Q: The target is a mobilization protein from Erysipelotrichales: MSAKNNDMQGRFRRIVVAFRVSQEESDVINRMVALSGLTKQDYLIRCTSNTDIVVQGNPYVYRSLKYELNHFIDEFKHLGNLEEIELDDLIVLRRVLEIVIAMHDKKMAQIKVQKESPEK

The starting design is a 64-residue minibinder: NNEDDELFEELIDLLIEGAEIITEIIEAIIAGGPGAKEFVRRKLKRALEIATEARNLAEKAENQ

Computed backbone of the complex, before any changes:
């Protein structure tokens, strides 16, 4: 297993990976990255390499979650008319909640496997 | 630590309920029909309660 920082020339990650995404996909990625507290590069690498993403104890995660919750509260607390509901804001909030829940579920699934059969 | 883990687990439980309620609201808006507006209003009221509690827990967790 080679060390991650063997080359200290400031570019231990010398290979470029690029792909196109839709605006909706970009928005989701950016919000997931914000919740993780990681850089976009680190986040994507961890997601694709099957590395667990821990959400607990990161102040940026709580700030990002608070921002999204406050946005929802402010938008809908002042609604006097249901016809003014911004469906996109509900979809974004649900996605943010689902991302946080999914990160937690991955952590719990790993803990459960260890308890059931650590040598399997 | 254990206290931060307990706050986070409480928060996750609220987010699960919130996501389910938001899904119900979205589906009701898309489907429409008789009573959809009253259903959405009731579920929005519950979602606001959950969001407020979740925000308070996130604030506590940030300050710990």
């Amino acid at each position: 297993m080679s060390a991650k920082n063997n080359d200290m020339q400031g570019r231990f990650r010398r290979i470029v990976v690029a792909f196109r995404v839709s605006q909706e996909e970009s928005d989701v990625i950016n919000r997931m990255v914000a919740l993780s507290g990681l850089t976009k590069q680190d986040y994507l690498i961890r997601c694709t390499s099957n590395t667990d993403i821990v959400v607990q104890g990161n102040p940026y995660v709580y700030r990002s979650l608070k921002y999204e919750l406050n946005h929802f509260i402010d938008e809908f607390k002042h609604l006097g008319n249901l016809e003014e509901i911004e469906l996109d804001d509900l979809i974004v909030l649900r996605r943010v909640l689902e991302i946080v829940i999914a990160m937690h579920d991955k952590k719990m699934a790993q803990i459960k496997v260890q308890k059931e059969s650590p040598e399997k | 630590n254990n206290e931060d883990d307990e706050l986070f687990e409480e928060l996750i439980d609220l987010l699960i309920e919130g996501a389910e309620i938001i899904t119900e609201i979205i589906e009701a808006i898309i489907a429409g029909g008789p009573g959809a507006k009253e259903f959405v209003r009731r579920k929005l009221k519950r979602a606001l309660e959950i969001a407020t509690e979740a925000r308070n827990l996130a604030e506590k967790a940030e300050n710990q």

Where do they meet?

A: Two binder helices lie across a mostly helical, hydrophobic target surface that includes Tyr62, Leu65, Phe72, Ile73, Leu82, Leu97 and Ile101, alongside polar Arg63, Lys66, Arg94 and His104. All structures and effects on binding here are computed, not measured.

Q: In the first round, could the binder mutations I22Y and A47W give a tighter hold?

A: No, a far looser hold is predicted. Binder Ile22 originally rests on target Leu90, Leu93 and Arg94, and binder Ala47 on target Phe72. The mutant cannot be placed reliably. Crowding by either new ring is plausible.

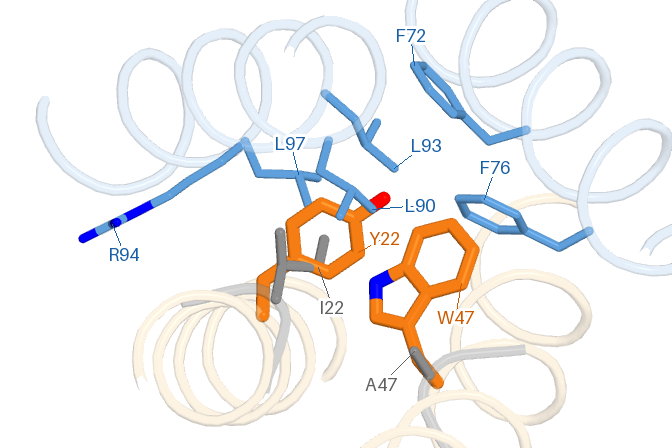
I22Y and A47W near target Phe72, Leu90, Leu93 and Arg94, with old side chains gray, new ones orange and target residues blue. The close-ups each come from a single predicted structure, whose polar contacts are dashed; some don't hold up in repeat predictions, and the text doesn't count them.

Q: If A51R were made, would binding suffer?

A: Yes, predicted binding suffers severely. Binder Ala51 sits against target Phe72 and Ile73, and with arginine no dependable arrangement emerges. This hydrophobic spot probably cannot accommodate a long, charged side chain.

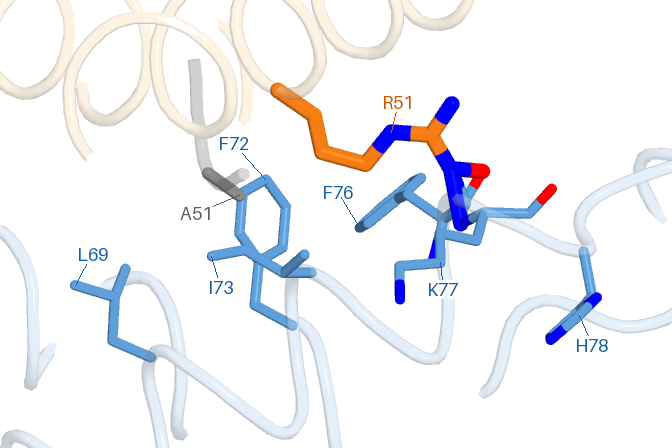
A51R near target Leu69, Phe72, Ile73 and Phe76.

Q: Do F8I and A58G weaken binding?

A: Yes, in the prediction they do. Binder Phe8 touches target Tyr62 and His104, and binder Ala58 touches target Lys66; neither replacement keeps a stable contact. Binder Leu11 also loses its packing. Glycine may loosen the helix, but the two effects cannot be separated here.

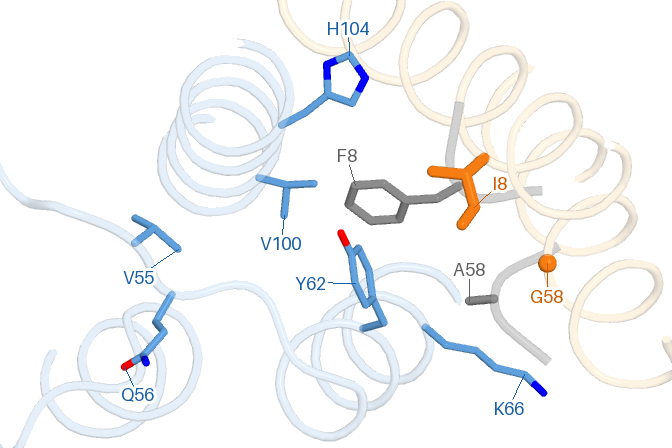
F8I and A58G near target Tyr62, Lys66 and His104.

Q: Should I expect A61Y to leave binding intact, or change it?

A: Expect it to stay about intact. Binder Ala61 touches target Tyr62, whereas the new tyrosine finds no lasting partner, suggesting that this contact matters little. The starting design remains the parent sequence.

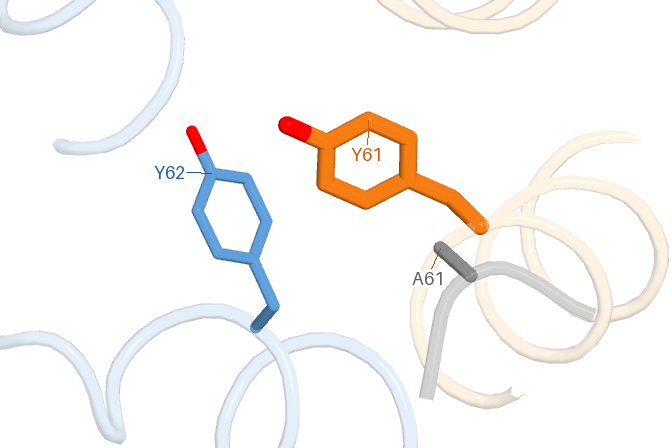
A61Y beside target Tyr62.

Q: What would you expect A19K and I22L to do to binding strength?

A: I expect them to strengthen it, and this becomes the parent sequence. Binder Ala19 touches only target Leu97, while lysine reaches target Arg94, Glu98 and Ile101. Its long stem may add packing, with its charge suiting the glutamate. Binder Leu22 keeps target Leu93 and Arg94 but gives up Leu90. Neither mutation can be credited alone.

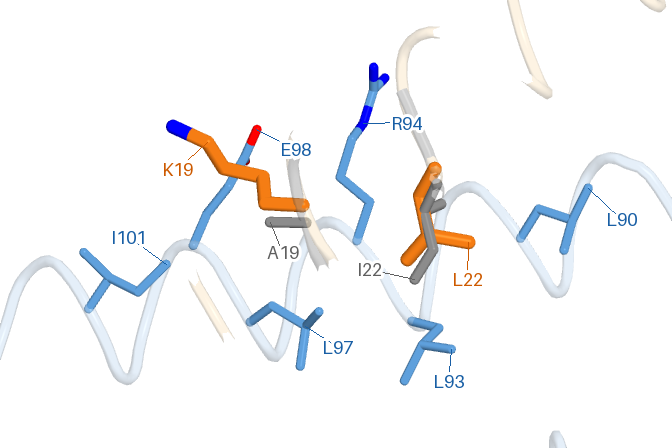
A19K and I22L near target Leu93, Arg94, Glu98 and Ile101.

Q: Predict the consequence of I12P and R55E for target engagement.

A: Weaker engagement is predicted. Binder Arg55 lies along target Lys66, Leu69 and Ile73 and hydrogen-bonds to Asn70. Glutamate instead forms salt bridges with target Arg63 and Lys66, and the binder shifts. Binder Pro12 still touches target His104, but proline may distort the helix. New salt bridges do not guarantee a gain.

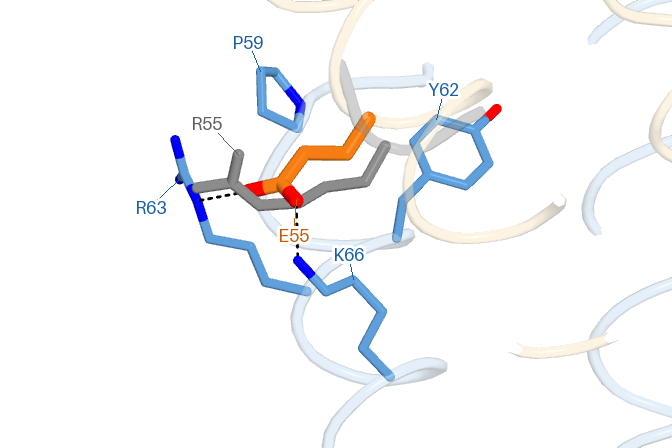
R55E near target Tyr62, Arg63 and Lys66, with the old binder laid onto the new pose.

Q: Could E9F and L15Y tighten the hold?

A: No, the modelled hold is looser. Binder Phe9 touches target Val100, Met103 and His104 but cannot make glutamate's hydrogen bond to that histidine. Binder Tyr15 loses leucine's contacts with target Leu65 and Ile101. Either loss could matter.

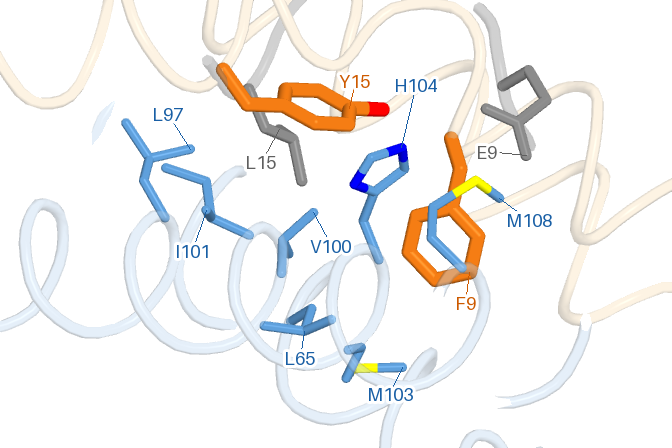
E9F and L15Y near target Leu65, Val100, Ile101 and His104.

Q: Would binding suffer with G18F and I26Y?

A: No, it is predicted to hold steady. Binder Gly18 only grazes target Leu97, while phenylalanine packs there and on target Leu69, Phe72 and Leu93. However, binder Tyr26 loses isoleucine's contacts with target Leu90 and Arg94. Gains and losses may cancel, and neither mutation is kept.

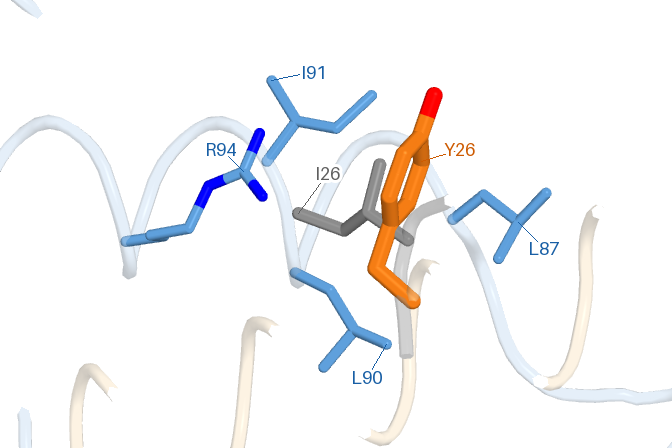
I26Y near target Leu87, Leu90, Ile91 and Arg94.

Q: Does D5E weaken binding?

A: No, computed binding looks unaffected. Either acidic side chain just brushes target Gln56, so the extra length seems to offer nothing.

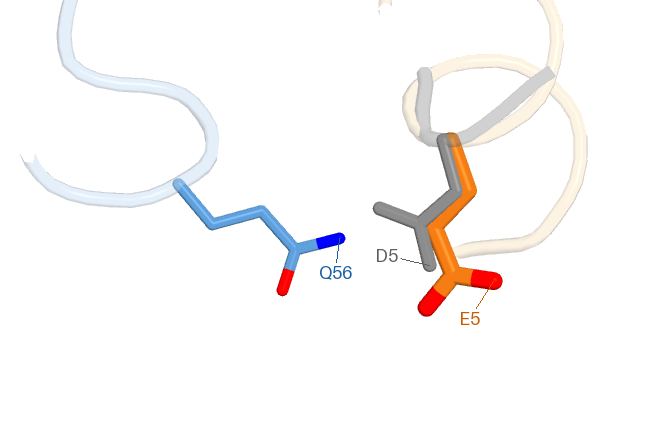
D5E beside target Gln56.

Q: Should R41F and A54L leave binding intact, or change it?

A: The predicted change is for the worse. Binder position 41 still touches target Leu82, and binder Leu54 packs against target Leu69, which alanine hardly reaches. Elsewhere, binder Glu9 loses its hydrogen bond to target His104, and binder Leu11 and Leu44 lose some packing. The added bulk may disturb the fit, though neither mutation is isolated.

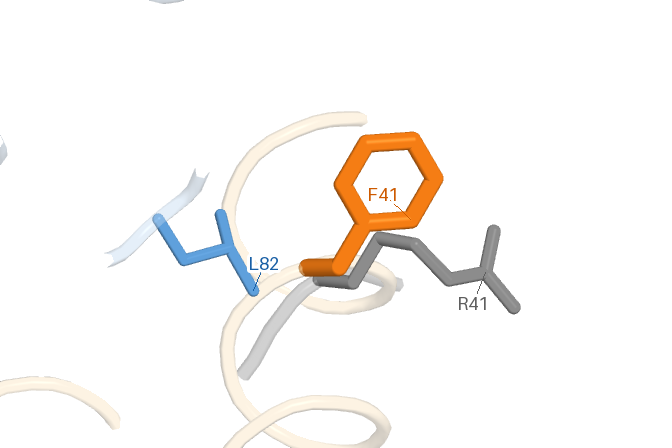
R41F beside target Leu82.

Q: What would A61Y do to binding in the current parent sequence?

A: Probably nothing, by the prediction. Again, tyrosine gives up alanine's contact with target Tyr62 without settling elsewhere, consistent with a tolerant position.

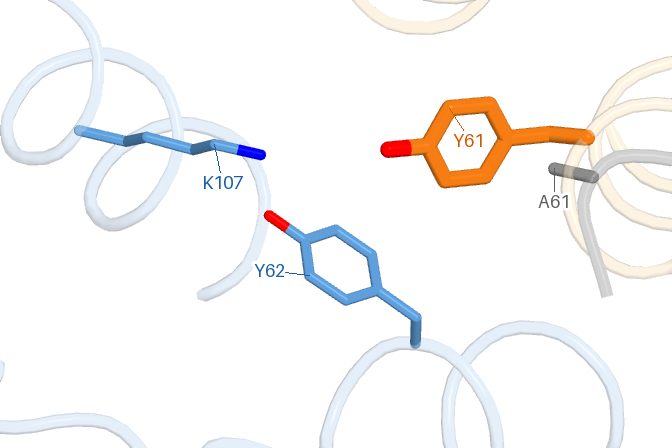
A61Y near target Tyr62 and Lys107.

Q: Predict how I12M and A51S affect engagement.

A: No real change is expected. Binder Met12 keeps target His104 and adds Ile101, which binder Lys19 stops touching. Binder Ser51 retains alanine's contacts with target Phe72 and Ile73, probably because serine, unlike arginine, is small enough.

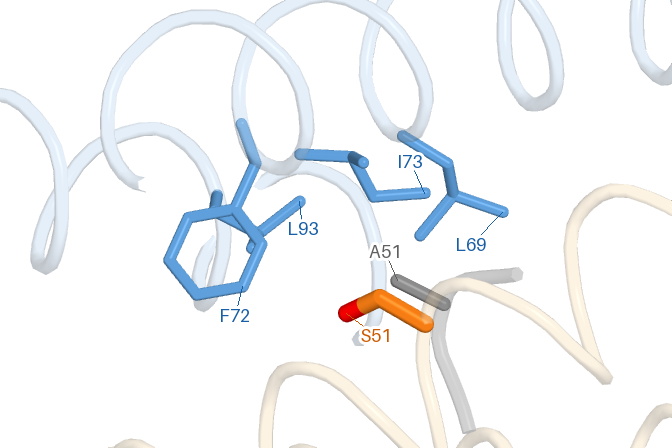
A51S near target Leu69, Phe72, Ile73 and Leu93.

Q: Could F8I and L15A give a tighter hold?

A: No, the predicted hold stays similar. Binder position 8 keeps target Tyr62 but loses Val55, Gln56 and His104, while binder position 15 loses target Leu65. The contacts do not explain why this costs so little. It hints that A58G mattered in the earlier F8I round, although the parent sequence differs too.

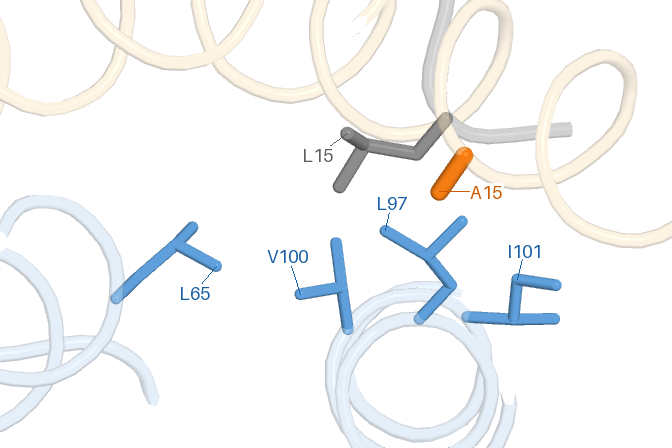
L15A near target Leu65, Leu97, Val100 and Ile101.

Q: If I12Q were made, would binding suffer?

A: No, modelled binding holds steady. Isoleucine simply leans on target His104; glutamine hydrogen-bonds to target His104, Asp105 and the Ile101 backbone. Binder Glu9 loses its own bond to that histidine, which may offset the gain.

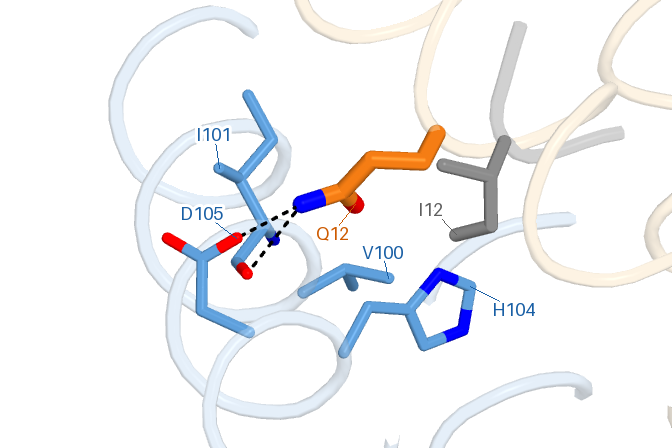
I12Q near target Ile101, His104 and Asp105.

Q: Does A61M weaken binding?

A: No, predicted binding looks unaffected. Methionine touches target Tyr62 as alanine does, and its longer chain finds no additional partner.

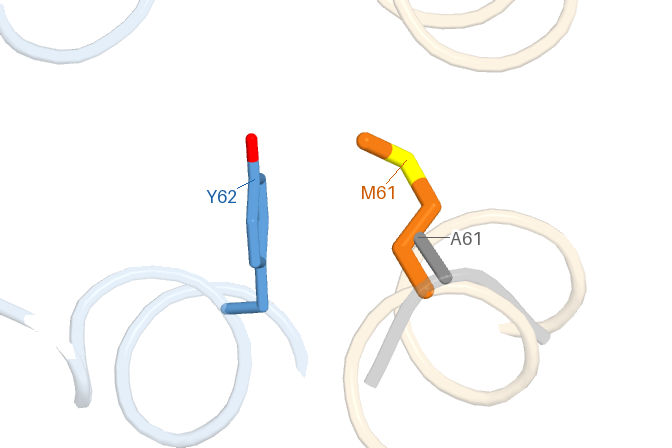
A61M beside target Tyr62.

Q: Should I expect E62D to change binding?

A: Expect it to leave binding intact. Binder Asp62 loses glutamate's packing against target Tyr62 but preserves the salt bridge to target Lys66, so charge may matter more than length here.

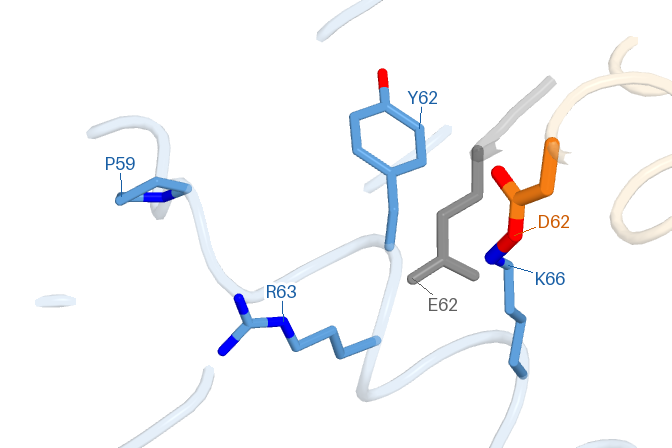
E62D near target Tyr62, Arg63 and Lys66.

Q: What would you expect R41M to do to binding strength, if anything?

A: It is predicted to strengthen it, and the mutation is kept. Binder Arg41 touches target Leu82, whereas methionine meets target Leu79 in a loop. Binder Lys37 now reaches target Leu82 and binder Leu48 reaches target Phe72, although some other contacts lapse. A flexible, uncharged chain plausibly suits these leucines. Phenylalanine appeared only alongside A54L, so its own effect is unknown.

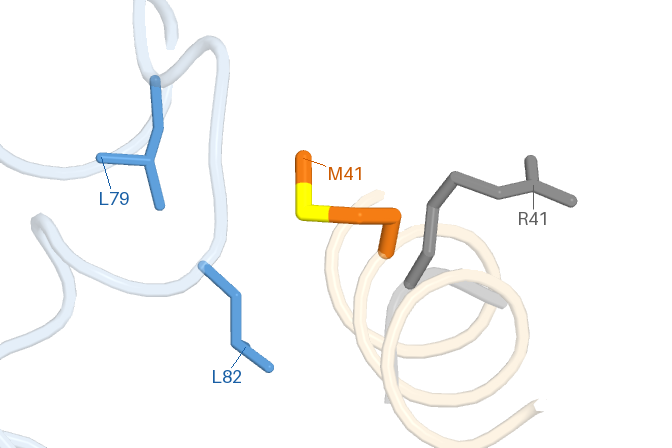
R41M near target Leu79 and Leu82.

Q: Which design is best overall?

A: The one carrying A19K, I22L and R41M, predicted to bind far better than the starting design: NNEDDELFEELIDLLIEGKEILTEIIEAIIAGGPGAKEFVMRKLKRALEIATEARNLAEKAENQ

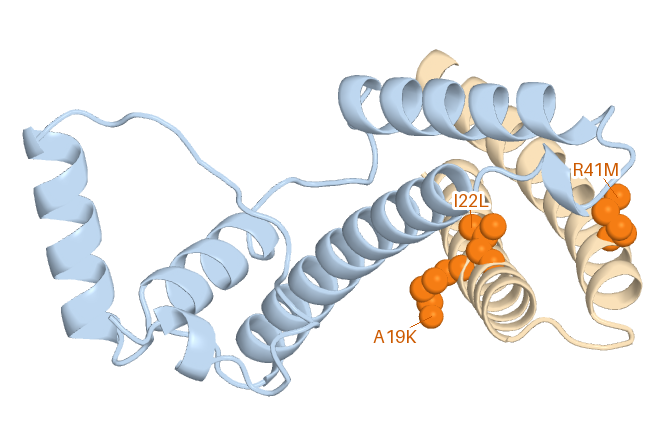
The final complex, with the target pale blue, the binder pale orange and the side chains changed by A19K, I22L and R41M as orange spheres.

Q: What does this target want from a binder?

A: The predictions favor hydrophobic packing along both helices. Binder Leu15, Leu22 and Ile26 cover the target stretch from Leu87 to Ile101, while binder Leu44, Ala47, Leu48 and Ala51 gather around target Phe72. The gains come from methionine at binder position 41, beside target Leu79, and from lysine at 19 together with leucine at 22, around target Arg94.

Polar contacts flank this core: binder Glu9, Thr23 and Arg55 hydrogen-bond to target His104, Arg94 and Asn70, respectively, and an acid at binder position 62 pairs with target Lys66. Binder positions 5 and 61 tolerate the substitutions tried, and position 12 accepts methionine or glutamine.

The predictions also favor keeping binder position 51 small, and above all avoiding A51R and the pair I22Y and A47W. They disfavor proline at 12, glycine at 58, rings at 9 and 15, and leucine at 54 as well, though each of those warnings rests on paired mutations.